# Nanobody design against a Campylobacter concisus Sel1 repeat protein

The target is a Sel1 repeat family protein from Campylobacter concisus, possibly a single domain of it.

Target sequence: MALANFIQEELGDEVQSFAINNTLCNKKYAPGCYNVGWMIERTGGDIGEMMEYYERSCKLGYVGGCARAAWLYEGNFNENRYEQVKKDAKKAKQMRKKACELGDKQSC

Starting nanobody, numbered sequentially along the chain: QVQLVESGGGLVQAGGSLRLSCAASGSILITSTAGWYRQAPGKQRELVAAIKINGRTNYADSVKGRFTLSRDNAKNTVYLQMNSLKPEDTAVYYCNVKSNGEYWGQGTQVTVSS

This is the structural model for those sequences.
């Protein structure tokens, strides 16, 4: 018995989860934008689009998006999978300021 | 590692149609920008069509209205429907996937005879 059917069902779950969260993001539900960003990160997807989704999550008021974007822009990671994210101290500070305003005291 | 398998190229008369397929493994295309480039003999590789993860498409002016790019996320496959083909569409067509790296297919020859 081949495992292809089981693997295809897991891919279908990822596709459905993406569709739900992206729809929520388009309706300006900030955690939906964060979840899409996280799906891109977890699957090793397009880093530029990942950053766009995290930043949109932050702008819509989700502190998790602000903190994640800031951490990535600060460039303090040791993993090669993030090397396409250009370090940007100015954007990192903007994201940290927004996170602080949203209640994340570690970002202050 | 992302592996890309292209198919659907071949010889066709002007005015005809072809459908190119690019099946991916090792990465989920729904979280990647994907598309097609082409290279004619003696020319540089040029963008033909791309689709972003949000579904927005971009086409080269020379193919707009004749080519349609689509993505089947459940099959992890990108398609390029090429209609109203012209001899100037003759090229090797390459699938391209941009994720946390950039990946290319081996290329598939499209030849449009007059």
């Amino acid at each position: 018995m081949a495992l292809a059917n089981f693997i295809q069902e897991e891919l279908g779950d990822e596709v459905q989860s993406f569709a739900i969260n992206n729809t929520l993001c388009n309706k300006k539900y900030a955690p939906g934008c964060y979840n899409v960003g996280w799906m891109i990160e977890r699957t090793g997807g397009d880093i530029g689009e990942m950053m766009e989704y995290y930043e949109r999550s932050c702008k819509l008021g989700y502190v998790g998006g602000c903190a994640r974007a800031a951490w990535l822009y600060e460039g303090n990671f040791n993993e090669n999978r993030y090397e396409q994210v250009k370090k940007d101290a100015k954007k990192a500070k903007q994201m940290r300021k927004k996170a602080c305003e949203l209640g994340d005291k570690q970002s202050c | 590692q992302v592996q890309l398998v292209e198919s659907g190229g071949g010889l066709v008369q002007a005015g005809g149609s072809l459908r190119l397929s690019c099946a991916a493994s090792g990465s989920i295309l729904i979280t990647s920008t994907a598309g097609w480039y082409r290279q004619a003999p003696g020319k540089q590789r040029e963008l033909v069509a791309a689709i972003k993860i949000n579904g927005r498409t971009n086409y080269a002016d020379s193919v707009k209205g004749r080519f349609t790019l689509s993505r089947d996320n459940a099959k992890n496959t990108v398609y390029l429907q090429m209609n109203s083909l012209k001899p100037e569409d003759t090229a090797v067509y390459y699938c391209n996937v941009k994720s946390n790296g950039e990946y290319w297919g081996q290329g598939t020859q499209v030849t449009v005879s007059s």

All structures and binding changes here are computed predictions, not measurements.

## 1. Ile53Leu and Asn100Phe

This double mutant ranks lower than the starting design. In CDR2, Leu53 loses isoleucine's contact with target Tyr53 and its backbone hydrogen bond to target Glu49. In CDR3, Phe100 reaches further across the target, to residues including Met50 and Tyr82. The cost cannot be assigned to either mutation alone.

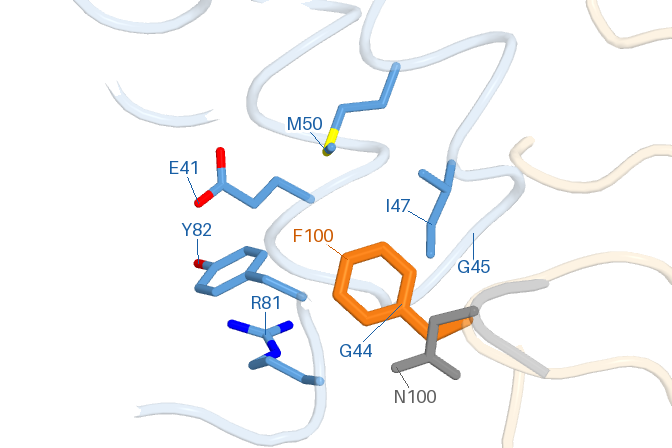
Asn100Phe near target Ile47, Met50, Arg81 and Tyr82, with the old side chain gray, the new one orange and target residues blue. Only one of the repeated predictions is pictured each time, with dashes for its possible hydrogen bonds; the text counts only contacts that most of the models share.

## 2. Thr31Val

Predicted binding is reduced. Thr31, in CDR1, rests against target Ile40, hydrogen-bonds to Thr43 and pairs backbones with Asp46. Valine has a similar shape but no hydroxyl, which may explain the loss, although the mutant cannot be placed reliably.

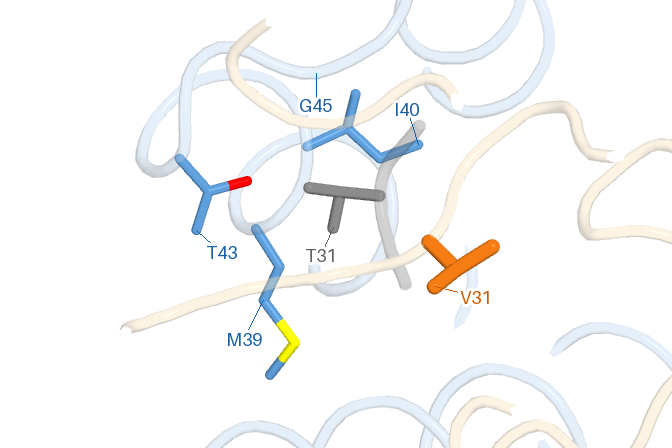
Thr31Val with target Met39, Ile40 and Thr43.

## 3. Ile28Tyr

Ile28Tyr improves predicted binding and becomes the current lead. At this CDR1 position, isoleucine meets only target Glu14, whereas tyrosine also reaches Leu11 and Thr43. The larger ring probably covers helical surface that was left exposed.

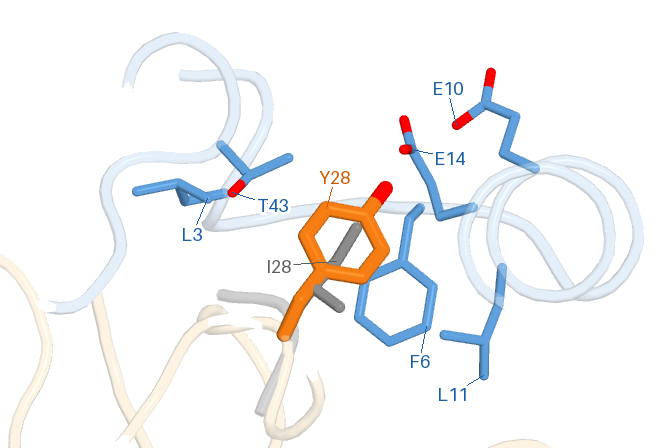
Ile28Tyr with target Leu11, Glu14 and Thr43.

## 4. Thr31Asn

The mutant ranks far lower than the current lead. Asparagine is polar but lacks the threonine methyl group that could suit target Ile40. Its modelled position is too uncertain to show which contacts survive.

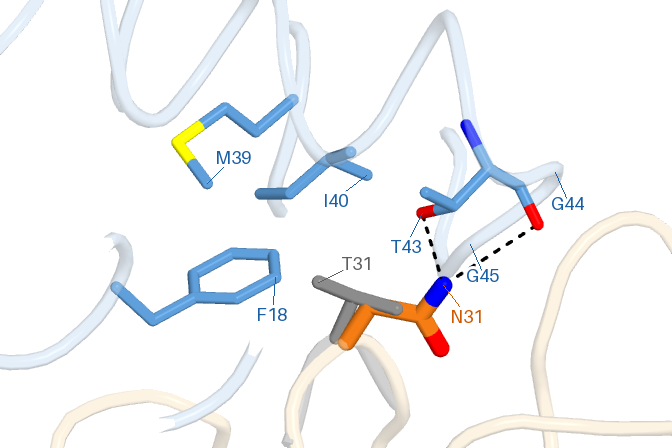
Thr31Asn with target Met39, Ile40 and Thr43.

## 5. Ile53Val

This mutation is computed to be favorable and joins the current lead. Val53 still nestles against target Phe18, Ile40, Glu49 and Tyr53, though the backbone hydrogen bond to Glu49 disappears. No contact is gained, so the smaller branched side chain may simply fit more easily.

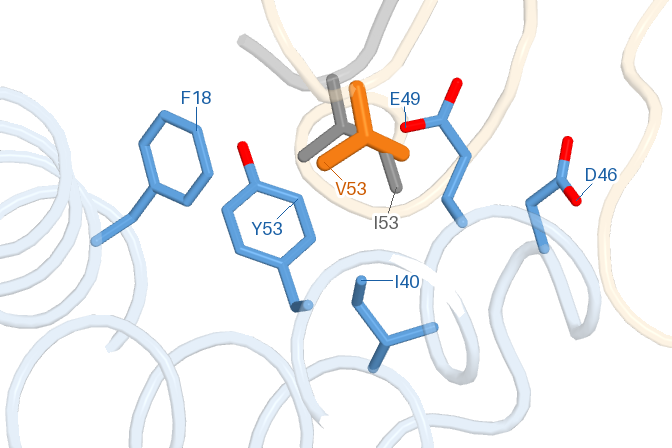
Ile53Val with target Phe18, Ile40, Glu49 and Tyr53.

## 6. Ile30Leu

Predicted binding is essentially unchanged, and the current lead keeps Ile30. Both side chains lie against target Val15 and Phe18 from CDR1. Leucine also reaches Glu14, with no evident benefit.

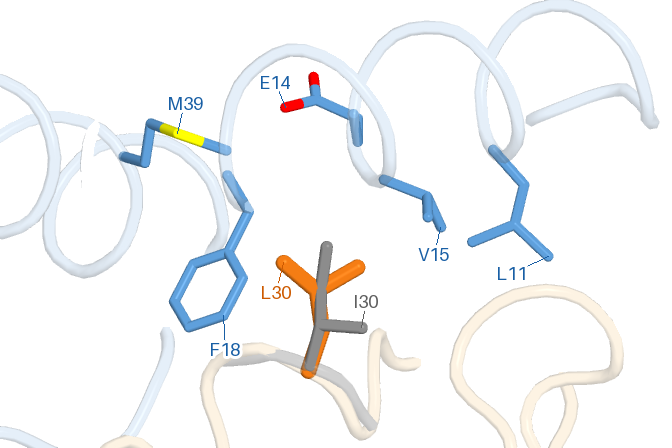
Ile30Leu with target Glu14, Val15 and Phe18.

## 7. Ser32Asn

Ser32Asn greatly reduces predicted binding. The CDR1 serine only grazes target Asp46, and asparagine brushes Gly44 and Gly45 as well. Binder Asn100 loses its hydrogen bond to target Gln84. Crowding beside the target's loop is possible, but these light contacts do not explain so large a drop.

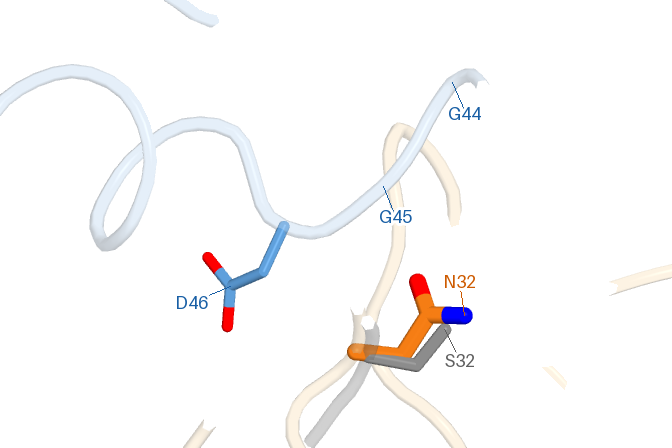
Ser32Asn with target Gly44, Gly45 and Asp46.

## 8. Thr31Trp

The computed effect is strongly unfavorable. Trp31 adds contact with target Phe18 and a hydrogen bond to Glu14, but gives up threonine's hydrogen bond to Thr43. Binder Tyr28 also loses touch with target Thr43, and binder Asn100 no longer bonds to target Gln84. The bulky ring appears to disturb its neighbors.

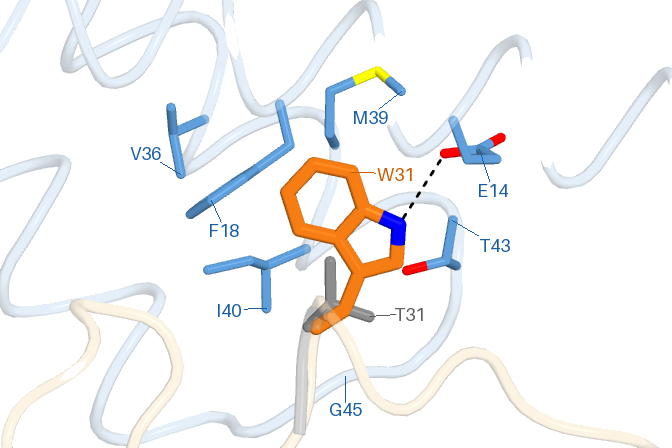
Thr31Trp with target Glu14, Phe18, Met39, Ile40 and Thr43.

## 9. Ser99Gly and Asn100Gly

Together, these CDR3 mutations reduce predicted binding. Gly100 retains the backbone hydrogen bonds to target Gly44 and Gly45 but loses asparagine's close fit against Gly44 and Ile47. Gly99 merely skims the target where serine sat against Gly45. Adjacent glycines may also make CDR3 too flexible.

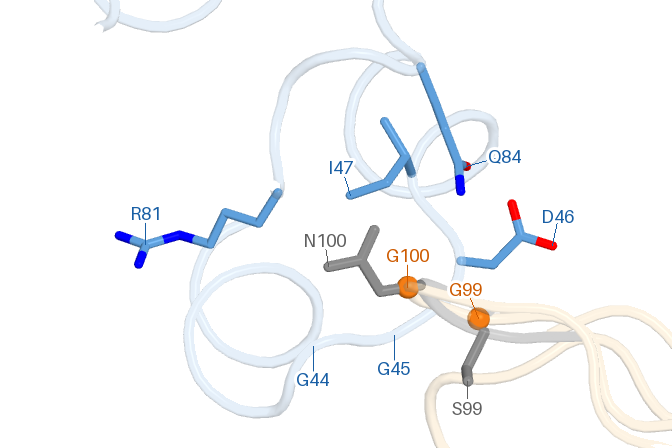
Ser99Gly and Asn100Gly with target Gly44, Gly45, Ile47 and Gln84.

## 10. Ser27Lys and Ser99Ala

The pair ranks higher, and both mutations enter the current lead. In CDR1, Ser27 has no persistent target contact, whereas Lys27 hydrogen-bonds to the backbone of target Gly44. Ala99 keeps serine's contact with target Gly45, while binder Asn100 loses its bond to target Gln84. The lysine's reach is a plausible source of the gain, but neither mutation is tested alone.

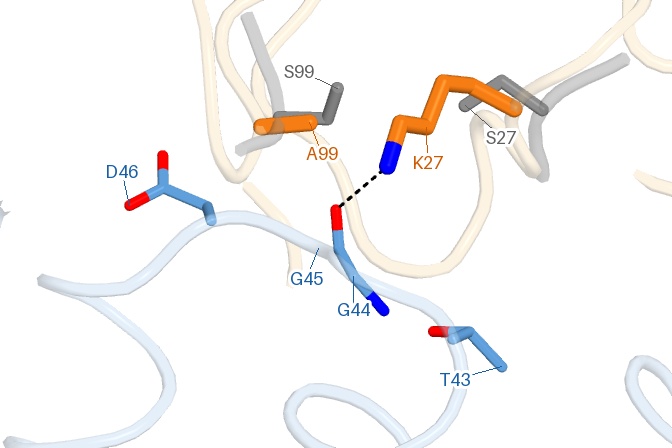
Ser27Lys and Ser99Ala with target Gly44 and Gly45.

## 11. Thr31Asn

On the updated lead, this mutation sharply reduces predicted binding. Asn31 keeps the hydrogen bonds to target Thr43 and Asp46 and the contact with Ile40, but no longer meets Met39. Binder Lys52 also loses its salt bridge to target Glu52. Hydrogen bonding alone seems insufficient without threonine's shape.

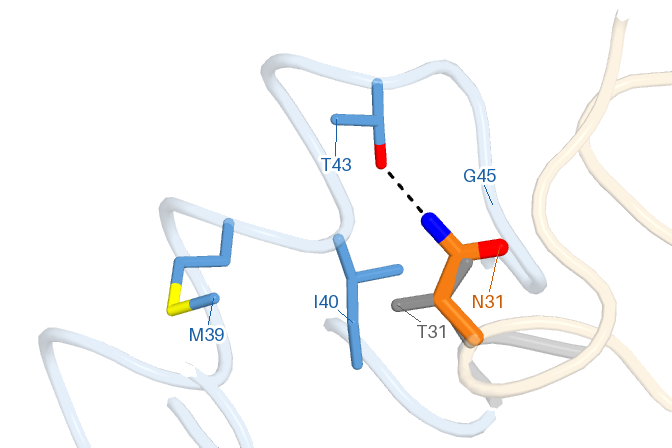
Thr31Asn with target Met39, Ile40, Thr43 and Gly45.

## 12. Val53Leu

Val53Leu ranks lower than the current lead. Both residues touch target Phe18, Ile40 and Glu49, but neighboring binder Lys52 loses its close packing with target Glu49 and its salt bridge to Glu52. Leucine branches further from the backbone than valine or isoleucine and may shift CDR2.

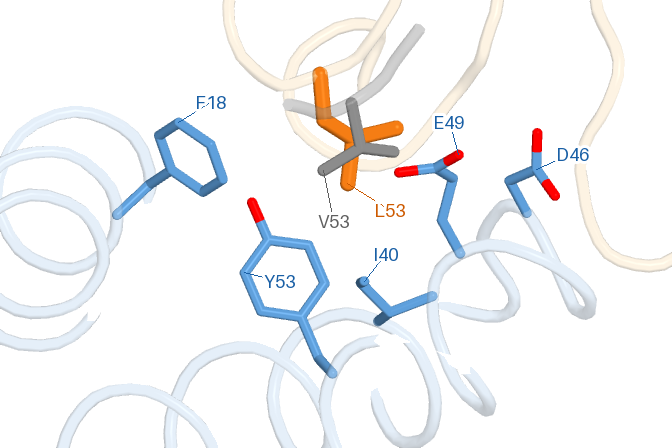
Val53Leu with target Phe18, Ile40, Glu49 and Tyr53.

## 13. Asn100Ser

Predicted binding stays about the same, so Asn100 remains. Serine gives up contact with target Ile47 and Arg81 but gains hydrogen bonds to Gln84 and the Gly44 backbone. Backbone pairing with Gly44 and Gly45 persists, and the exchanges appear to balance.

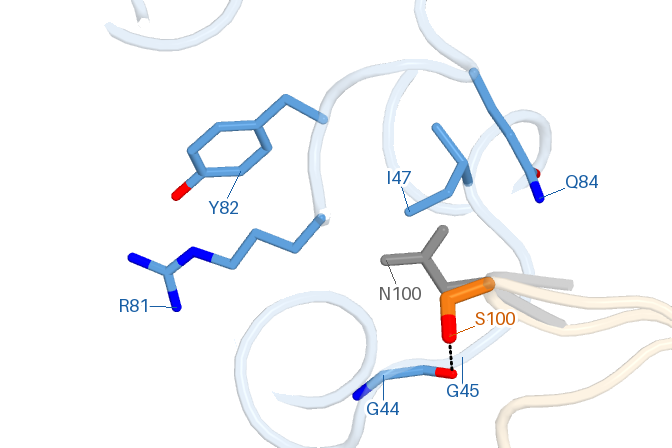
Asn100Ser with target Gly44, Gly45, Ile47, Arg81 and Gln84.

## 14. Ile30Tyr

This mutant ranks level with the current lead and is not carried forward. Tyr30 adds target Leu11 to the contacts with Val15 and Phe18, and binder Thr33 and Asn54 gain hydrogen bonds to target Glu49. These gains may be offset as binder Tyr28 loses target Glu14 and binder Lys52 loses its salt bridge to target Glu49.

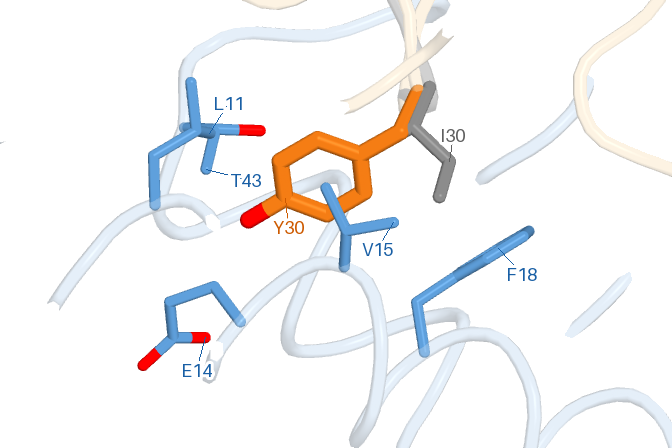
Ile30Tyr with target Leu11, Val15 and Phe18.

## 15. Ile30Tyr and Thr33Asp

The combination is computed to be very unfavorable. Tyr30 gains a hydrogen bond to target Glu14, but in CDR1 Asp33 replaces threonine's hydrogen bond to target Asp46 with a negative charge close to Asp46 and Glu49. Since Ile30Tyr alone is neutral, Thr33Asp is the likely cause, probably through repulsion.

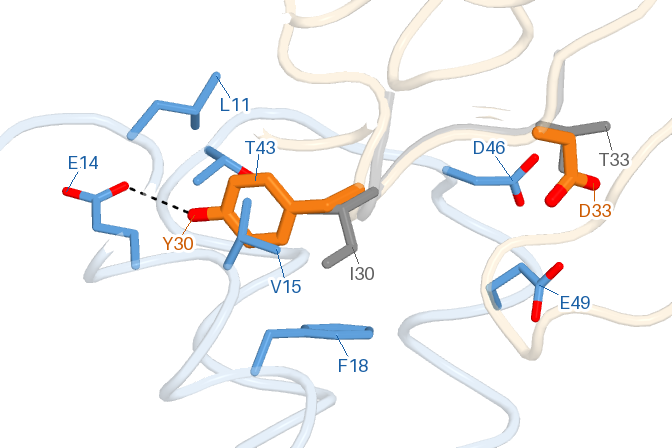
Ile30Tyr and Thr33Asp with target Glu14, Phe18, Asp46 and Glu49.

## 16. Thr31Pro

Predicted binding is much reduced, and no dependable bound arrangement emerges. Proline lacks both a hydroxyl and a backbone NH, and it restricts the chain. It probably cannot reproduce threonine's fit against target Met39 and Ile40 along with the bonds to Thr43 and Asp46.

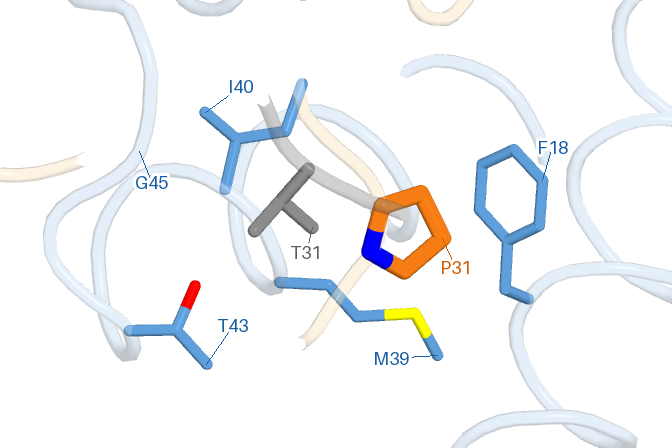
Thr31Pro with target Met39, Ile40 and Thr43.

## 17. Tyr28Arg and Lys52Ile

This mutant ranks far lower. Arg28 makes only glancing contact with target Leu11, Glu14 and Val15, in place of tyrosine's closer fit. Uncharged Ile52 forfeits lysine's salt bridges to target Glu49 and Glu52. Either loss could account for the result.

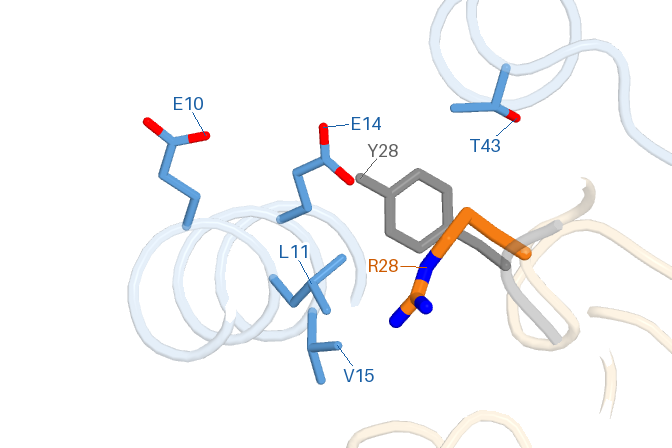
Tyr28Arg with target Leu11, Glu14, Val15 and Thr43.

## 18. Ser32Gly and Lys52Arg

These mutations greatly reduce predicted binding. Arg52 preserves the salt bridges to target Glu49 and Glu52, and Gly32 grazes target Asp46 much as serine does. The contacts do not explain the drop, and either mutation could be responsible.

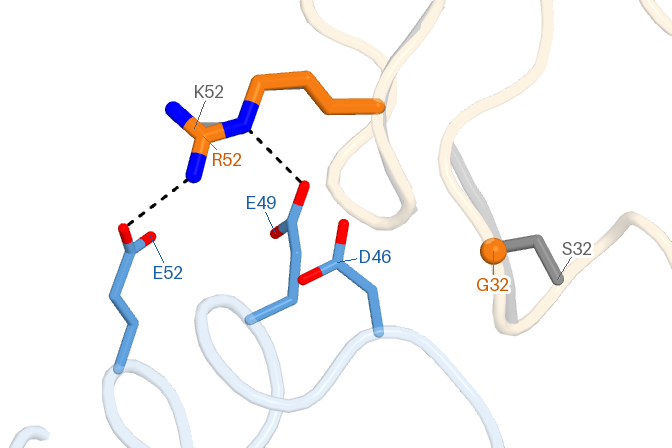
Ser32Gly and Lys52Arg with target Asp46, Glu49 and Glu52.

## Final design

The best design is mutant 10, carrying Ser27Lys, Ile28Tyr, Ile53Val and Ser99Ala. It ranks far higher than the starting nanobody, and its interface is predicted with confidence.

Final sequence: QVQLVESGGGLVQAGGSLRLSCAASGKYLITSTAGWYRQAPGKQRELVAAIKVNGRTNYADSVKGRFTLSRDNAKNTVYLQMNSLKPEDTAVYYCNVKANGEYWGQGTQVTVSS

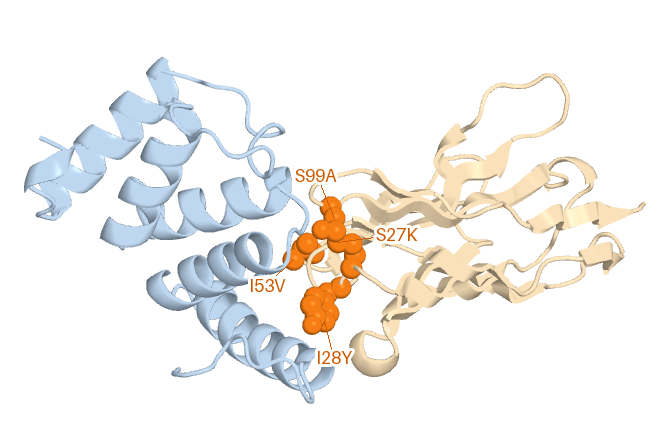
The final complex, with the target pale blue, the binder pale orange and side chains that differ from the start as orange spheres.

## What this target wants from a binder

The predictions favor nonpolar cover for the target's helices. Binder Tyr28 spans target Leu11, Glu14 and Thr43, while position 30 accepts isoleucine, leucine or tyrosine against target Val15 and Phe18. At binder position 53, facing target Phe18 and Ile40, valine is preferred to isoleucine and leucine.

Binder Thr31 appears especially demanding. It combines a compact fit against target Met39 and Ile40 with hydrogen bonds to Thr43 and Asp46, and valine, asparagine, tryptophan and proline all rank lower. Neighboring Ser32 is also best retained.

The target's Gly44–Gly45 loop offers backbone hydrogen bonds, taken up by binder Lys27 and the main chain of position 100, where asparagine and serine rank alike. Ala99 fits beside it. Near the target's acidic Asp46, Glu49 and Glu52, the predictions favor keeping the binder's neutral, hydrogen-bonding Thr33 and positively charged Lys52.

The predictions argue against a negative charge at binder position 33, bulk at 31 or 32, and paired glycines at 99 and 100. Extra contacts alone do not ensure better predicted binding, particularly when neighboring residues lose theirs.